Scientist: The target is a histidine kinase/HSP90-like ATPase domain-containing protein from unclassified Eubacteriales: MSNNTIKLSLPLNPAYVSTIRLTSSSISERMNFNVSEVEDIKTAISETATYIINSCNPQHCSSFDVTFKMEAEKLFVDILIPTACSDFLESQDNMSLIMIKGCMNEFKVDKDKLNNVTNIHLMKLKG

The starting design is a 63-residue minibinder: MTLEEFEERIAEILALSRKGYSADEVIEALFRFFEANADSFDPSDPLYRQYRRVERLYRRHRR

Folding the sequences together gives this model.
């Protein structure tokens, strides 16, 4: 199917923030993002993971799924959490969310209450 | 300025996002605040790390 997709499922545990950060670095370097862009991608994705880990109630969520989709000039990152765990994404006066939005070209949240799935979409465009 | 005063001013700047300001506009305001007060903290201060992160984003998004 797609050779351009990498998927991770990570526990809600701070120990694994380094795993997603290193994966982000490897993918973005292989796609030839410049040094600044690599740092933005690493920052945004590790901040998002940390924010999820610190904000989700472990009784409602034990893990989260990350999908990296690599297209010619774009890296897409989609992070899935249960909608029941997604209320923290509604704040707009949070330092973490401001920094994440500043690092990426796109940041979008799609909530699906019917299926209890919220998708956090991030995109970085090669400059 | 005390740490408490810094935190209050940062919270006020972050609240601009509730008023419809873009992430880039909030980052610029944070950078201006940190730069104006850079002499108030040193490299060992947790605020210095935040200042450097904000500075990096501000400088790359100048267009």
């Amino acid at each position: 199917m797609s050779n351009n997709t990498i998927k991770l499922s990570l526990p809600l545990n701070p120990a694994y923030v380094s795993t997603i950060r290193l994966t982000s670095s490897s993918i973005s370097e292989r796609m030839n993002f410049n040094v600044s862009e690599v740092e933005d991608i690493k920052t945004a994705i590790s901040e998002t993971a940390t924010y999820i880990i610190n904000s989700c109630n472990p009784q409602h969520c034990s893990s989260f799924d990350v999908t990296f989709k690599m297209e010619a000039e774009k890296l897409f990152v989609d992070i899935l959490i249960p909608t029941a765990c997604s209320d923290f994404l509604e704040s707009q006066d949070n330092m973490s969310l401001i920094m994440i939005k500043g690092c990426m070209n796109e940041f979008k949240v799609d909530k699906d209450k019917l299926n209890n799935v919220t998708n956090i979409h991030l995109m970085k465009l090669k400059g | 300025m005390t740490l408490e005063e810094f935190e209050e001013r940062i919270a006020e700047i972050l609240a601009l996002s509730r008023k419809g300001y873009s992430a880039d506009e909030v980052i610029e305001a944070l950078f201006r605040f940190f730069e104006a007060n850079a002499d108030s903290f040193d490299p060992s201060d947790p605020l210095y790390r935040q200042y450097r992160r904000v500075e990096r984003l501000y400088r790359r998004h100048r267009r």

Where do they meet?

Colleague: At a site with two parts. Binder L14, V26, I27, L30, V54 and L57, spread over three helices, cover a hydrophobic patch formed by target M95, I98, M99 and C103. Around it are salt bridges: binder R18 pairs with target D93, R53 with target E47, and both R56 and R60 with target D40. All the structures and binding changes here are computed predictions, not measurements.

Scientist: Where does the R60H design land relative to the start?

Colleague: Far below it in predicted binding. Binder R60, on helix 3, lies against target S36 and pairs with target D40. Histidine is shorter and mostly uncharged, so it probably cannot keep that bridge, and no reliable bound arrangement emerges.

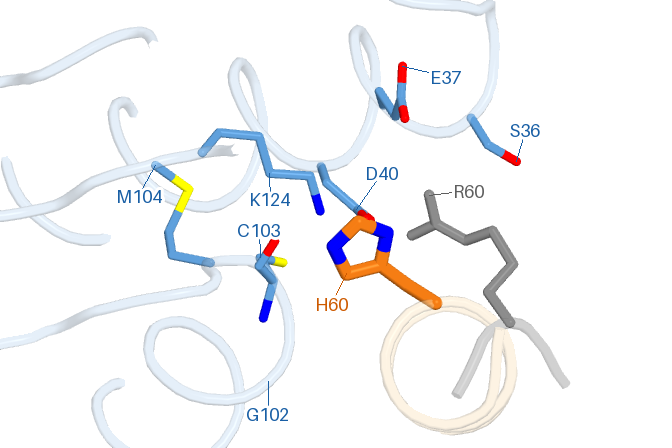
R60H laid onto the earlier pose near target S36 and D40, with the old side chain gray, the new one orange and target residues blue. The close-ups each come from a single predicted structure, whose polar contacts are dashed; only those that persist from model to model count as bonds in the text.

Scientist: Does I10N/R18P/R53H make the association less stable?

Colleague: Yes, it is predicted to be much less stable, and the binder's placement becomes uncertain. The edits remove the arginines that pair with target D93 and E47, while binder I10, which grazes target M95, turns polar. Proline may also disrupt helix 1. Any of these could contribute.

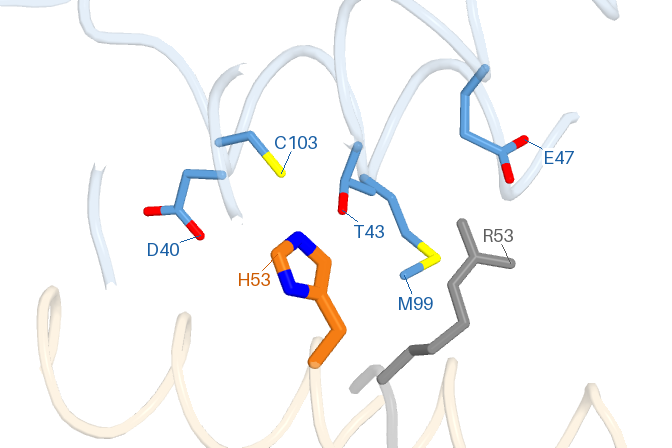
R53H, with target D40, T43, E47 and M99.

Scientist: Would you label L14W/R53N a gain, a loss or neutral for binding?

Colleague: A large predicted loss, with no dependable pose. Binder L14, on helix 1, nestles among target D93, N94, M95 and I98, where tryptophan may be too bulky. Asparagine at binder position 53 also lacks the charge to pair with target E47.

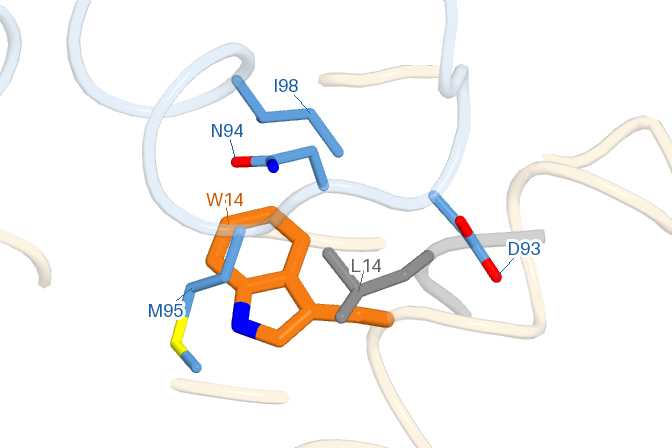
L14W, with target D93, N94, M95 and I98.

Scientist: Gain, loss or no change from L14H/R60L?

Colleague: A large loss is expected, so the starting design stays. One edit puts a polar ring beside target M95 and I98, and the other removes a positive charge facing target D40. Both look like chemical mismatches, though the complex is too uncertain to show new contacts.

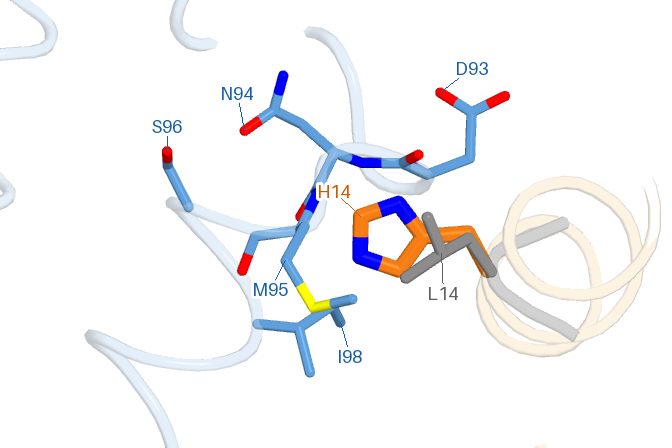
L14H laid onto the earlier pose, with target N94, M95 and I98.

Scientist: Should R18N be avoided?

Colleague: No, it boosts predicted binding and gives the best design so far. On helix 1, the salt bridge to target D93 becomes a hydrogen bond, and elsewhere binder R60 gains a hydrogen bond to target T43. The shorter side chain may let the binder settle more favorably. R18N is carried forward.

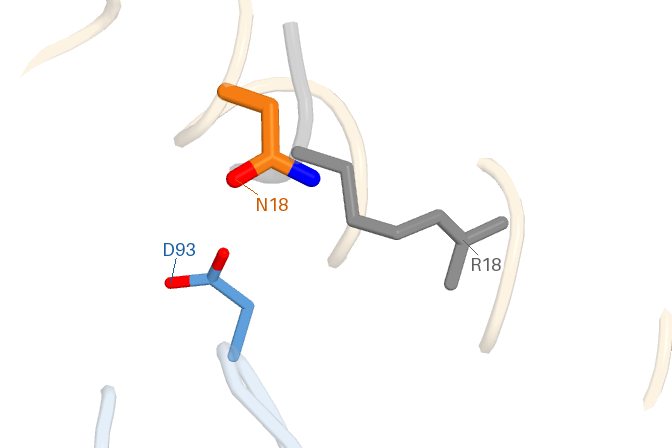
R18N, with target D93.

Scientist: Where does L14A/S17T/Q50F land relative to the best design so far?

Colleague: On par in the predictions, so these edits are not kept. The binder shifts: A14 touches target M95 instead of I98, T17 hydrogen-bonds to target K101 where serine bonded to target D93, and F50 adds target M99 to the existing M95 contact. Binder R60, however, loses target E39 and T43. The gains and losses may cancel.

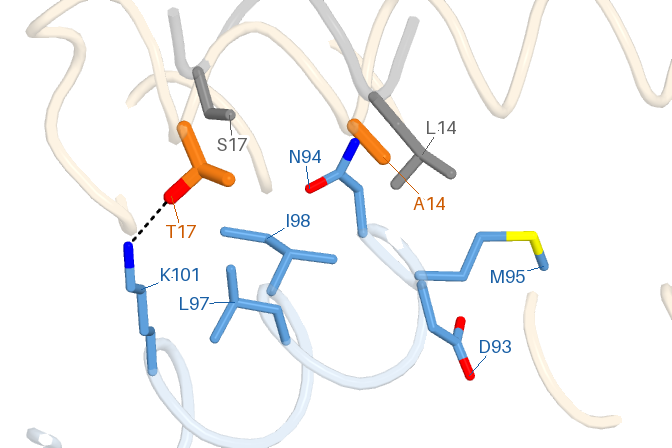
L14A and S17T, with target D93, N94, M95, I98 and K101.

Scientist: Does E4A/R9E/L57V destabilize the complex?

Colleague: No, the modelled association becomes more stable, and all three edits are kept. Binder V57, on helix 3, rests on target M99 and C103 just as leucine did. Binder positions 4 and 9, on helix 1, make no lasting contact before or after. The contacts don't explain the gain, and no single edit can take the credit.

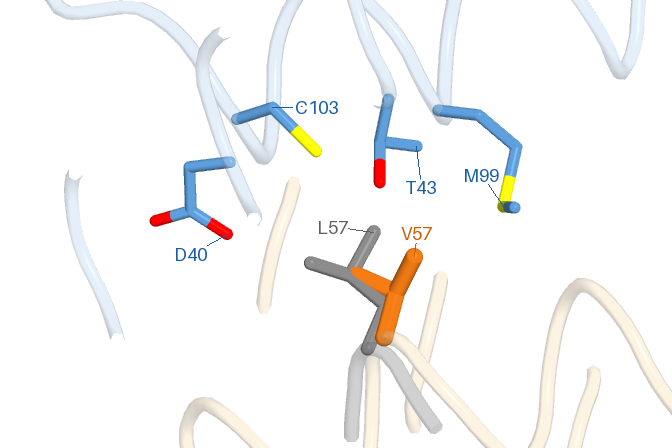
L57V, with target T43, M99 and C103.

Scientist: How would you label L14D/S17G/A23R: gain, loss or neutral?

Colleague: A large computed loss, without a trustworthy pose. Aspartate puts a charge where binder L14 meets target N94 and I98, and glycine may loosen helix 1. On helix 2, the small A23 sits against target K101, so arginine there could bring both crowding and repulsion.

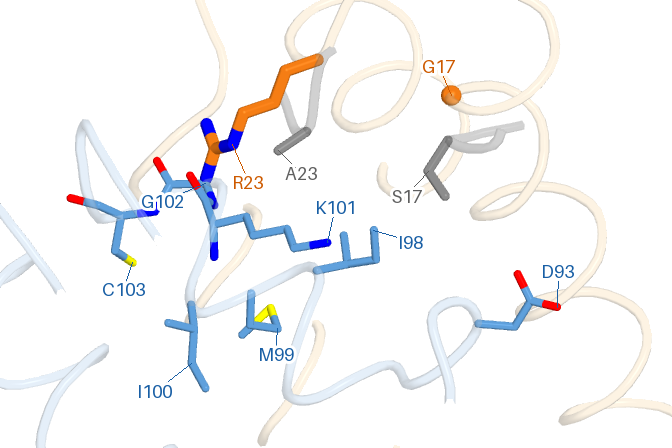
A23R and S17G laid onto the earlier pose, with target D93, I98 and K101.

Scientist: Is it gain, loss or no change for L14Y/S17L/D24F?

Colleague: A steep loss in predicted binding. Binder Y14 keeps leucine's contacts with target N94 and I98, and L17 leans on target I98, which serine only brushed. Binder F24 gives up aspartate's faint touch on target G102. Added bulk may fit poorly, but the contacts offer no clear explanation.

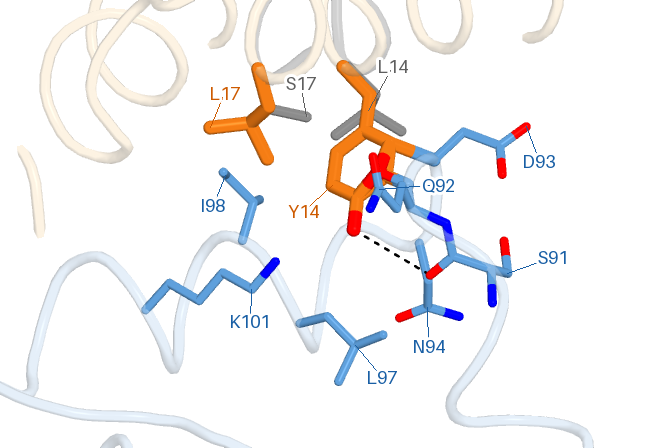
L14Y and S17L, with target D93, N94, I98 and K101.

Scientist: Should L14M/Q50M/R53K be avoided?

Colleague: Yes, predicted binding drops sharply. Yet binder M14 adds contacts with target D93 and M95, M50 still meets target M95, and K53 keeps the bridge to target E47 while touching target M99. These contacts don't account for the drop, so touching more residues is no guarantee of improvement.

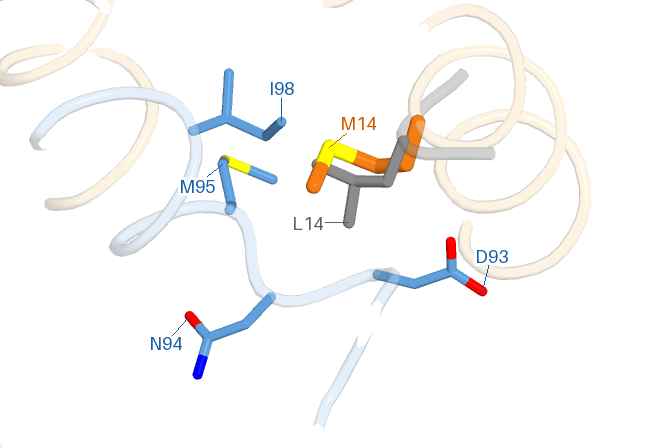
L14M, with target D93, N94, M95 and I98.

Scientist: Where does V26W fall against the best design so far?

Colleague: Far below it, by prediction. Binder V26, on helix 2, sits directly against target I98. With tryptophan the binder has no convincing placement, which suggests that a space suited to valine cannot hold a large double ring.

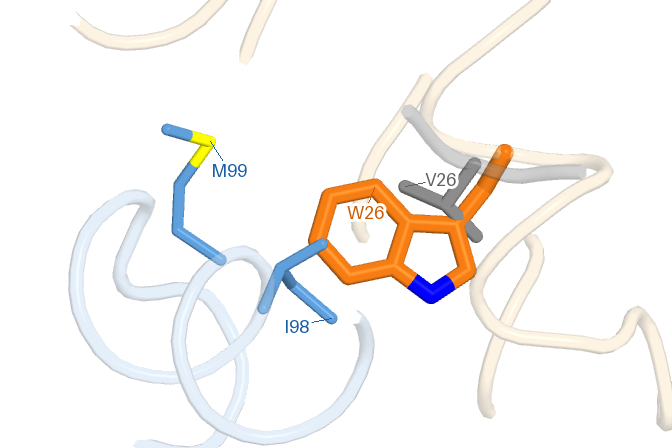
V26W laid onto the earlier pose, with target I98 and M99.

Scientist: Does F41V/Q50D make the association less stable?

Colleague: No, it is predicted to become more stable, and both edits are carried forward. Binder position 41 is in a loop and has no consistent target contact either way. On helix 3, D50 touches target M95 as glutamine did, and nearby binder R53 gains a hydrogen bond to target S96. Aspartate might help orient that arginine, but neither edit is tested alone.

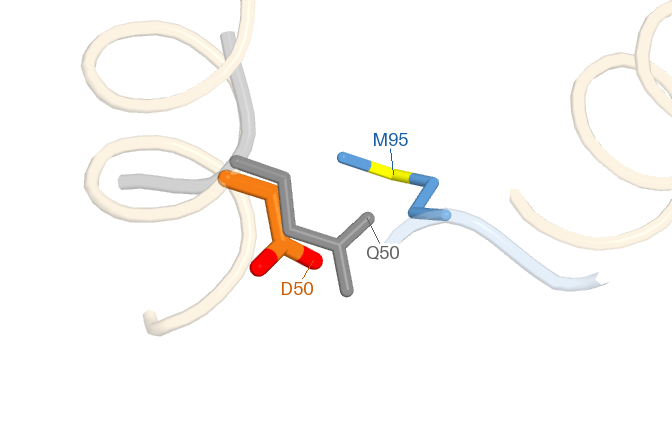
Q50D, with target M95.

Scientist: Does N18Y/D50I/R60N count as a gain, a loss or neutral?

Colleague: A large predicted loss, leaving the bound arrangement unresolved. By now binder N18 only skims target Q92, and D50 touches target M95, whereas R60 engages target S36, E39, D40 and T43. Losing that arginine is a plausible cause, given R60H, although the other edits may contribute.

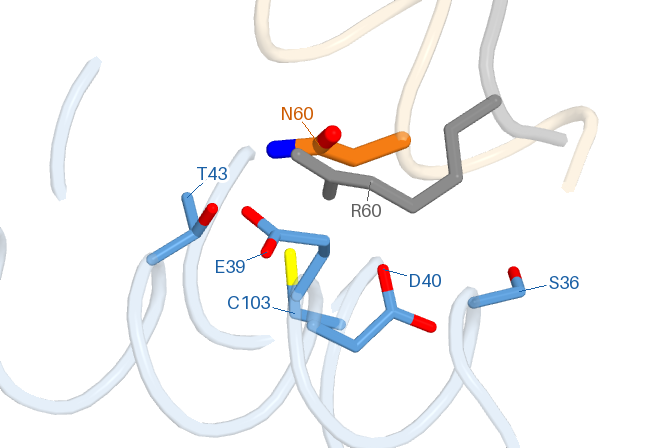
R60N laid onto the earlier pose, with target S36, E39, D40 and T43.

Scientist: Gain, loss or no change from S17D/N18S/V57A?

Colleague: A heavy loss in modelled binding. Binder position 17 trades its hydrogen bond to target D93 for contact with target I98 and a salt bridge to target K101. Binder S18 makes no lasting contact, and A57 keeps target M99 but misses C103. The new bridge apparently cannot offset what is given up.

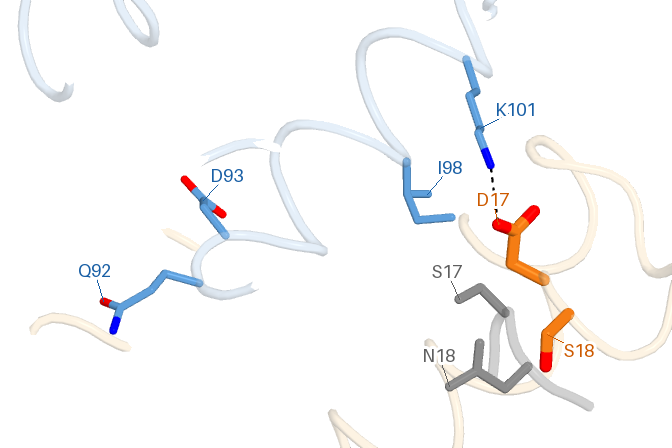
S17D and N18S, with target Q92, D93, I98 and K101.

Scientist: Is S17H an edit to avoid?

Colleague: Yes, expected binding falls a long way. Histidine lies against target I98 in place of serine's hydrogen bond to target D93. Farther off, binder F34 loses target M95, V57 loses target C103 and R60 loses target E39. The ring may nudge the whole binder out of position.

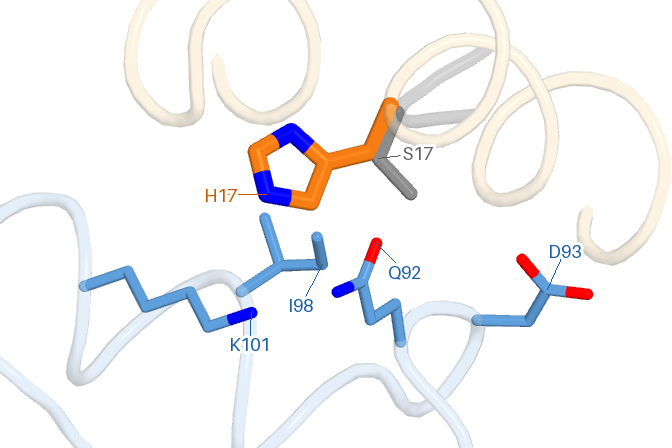
S17H, with target D93, I98 and K101.

Scientist: Where does D24Y land relative to the best design so far?

Colleague: Below it in predicted binding. Either side chain at this helix 2 position only grazes target G102, so the ring adds no real packing. Binder R53 loses its contact with target M99, but the local contacts don't show why.

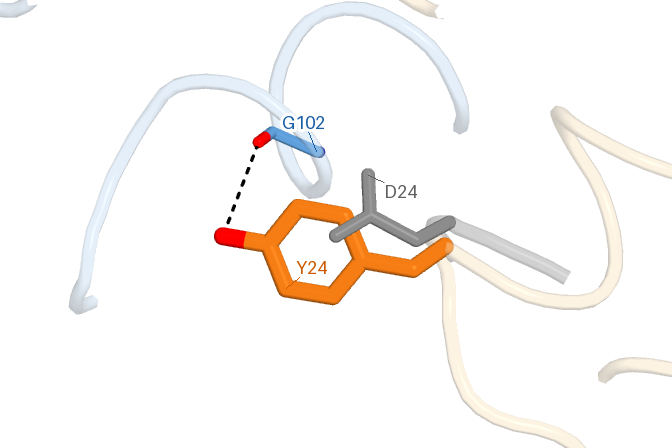
D24Y, with target G102.

Scientist: Is the association less stable with L30I?

Colleague: Yes, it is computed to be less stable. Isoleucine on helix 2 makes fuller contact with target M95 than leucine does, and binder L14 picks up target D93. However, binder F34 loses target M95, and S17 loses its hydrogen bond to target D93. Branching closer to the backbone may displace neighboring interactions.

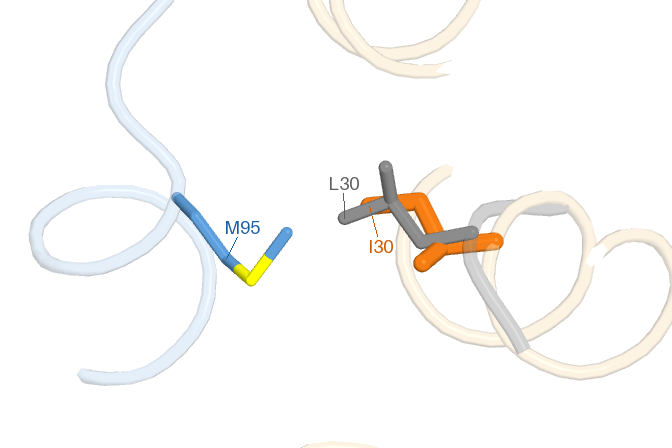
L30I, with target M95.

Scientist: Which label fits L14K: gain, loss or neutral?

Colleague: A predicted loss. Lysine keeps target I98 and exchanges target N94 for D93 and M95, without forming a salt bridge. Binder I27 gains target M99, but S17 loses its bond to target D93, F34 loses target M95 and R53 loses target M99. Lysine's carbon chain may partly mimic leucine, while its charge probably suits this patch poorly.

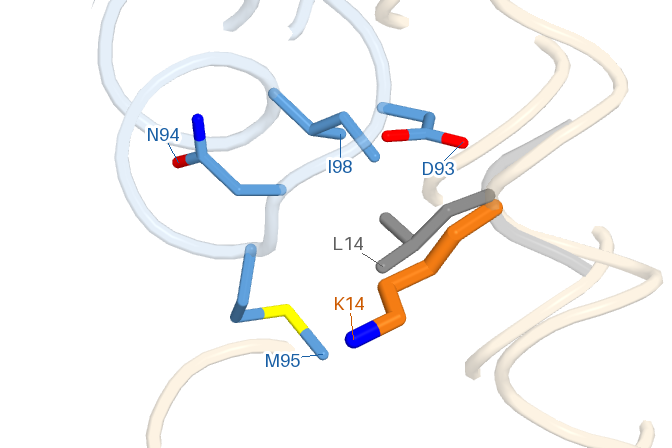
L14K, with target D93, N94, M95 and I98.

Scientist: Gain, loss or no change from V57A alone?

Colleague: A large loss in predicted binding. Alanine still touches target M99 but no longer reaches target C103. Binder R53 and R60 lose their hydrogen bonds to target S96 and T43, and binder F34 loses target M95. Valine's bulk seems to help seat helix 3, so this edit could also explain much of the S17D/N18S/V57A result.

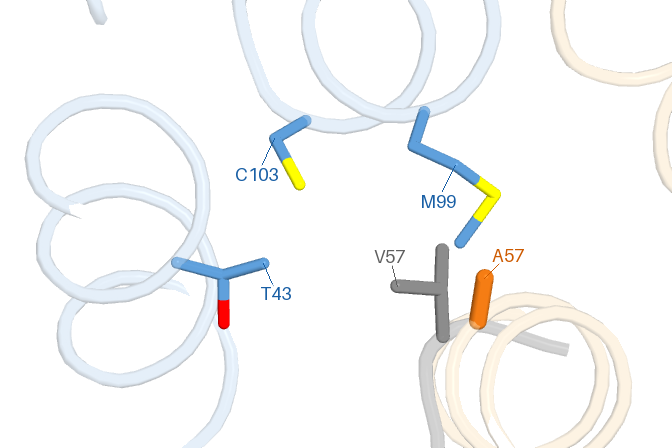
V57A, with target T43, M99 and C103.

Scientist: Which design is best overall?

Colleague: The one carrying E4A/R9E/N18 changes on helix 1 along with the later kept edits, in full E4A/R9E/R18N/F41V/Q50D/L57V. It is predicted to bind far better than the start, and its interface is modelled with confidence. Its sequence is: MTLAEFEEEIAEILALSNKGYSADEVIEALFRFFEANADSVDPSDPLYRDYRRVERVYRRHRR

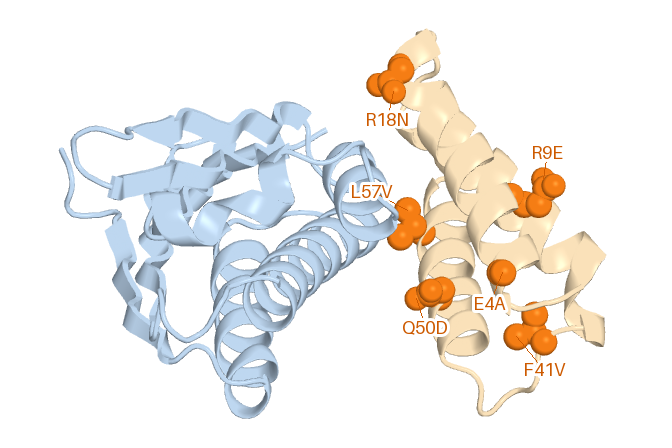
The whole final complex, with the target pale blue, the binder pale orange and side chains that differ from the start as orange spheres.

Scientist: So what does this target want from a binder?

Colleague: The predictions favor closely fitted hydrophobic side chains over the central patch. Binder L14, V26 and I27 cover target I98, binder F34 and V54 join D50 against target M95, and binder V57 meets target M99 and C103. A small alanine at binder position 23 sits against target K101.

Around that patch, they favor polar partners for the target's acidic residues. Binder R53 pairs with target E47 and bonds to target S96, while binder R60 pairs with target D40 and bonds to target T43. Binder H61 also bonds to target D40, and the small binder S17 to target D93. Not every salt bridge is worth keeping, since asparagine outperforms arginine at binder position 18.

The predictions argue against replacing binder R60, adding bulky rings at 17 or 26, putting a charge at 14, or shrinking 57 to alanine. Tyrosine at 24 and even isoleucine at 30 carry a cost. Keeping binder R53 also looks prudent, though its replacements appear only alongside other edits. Above all, they favor side chains that fit without disturbing their neighbors' contacts.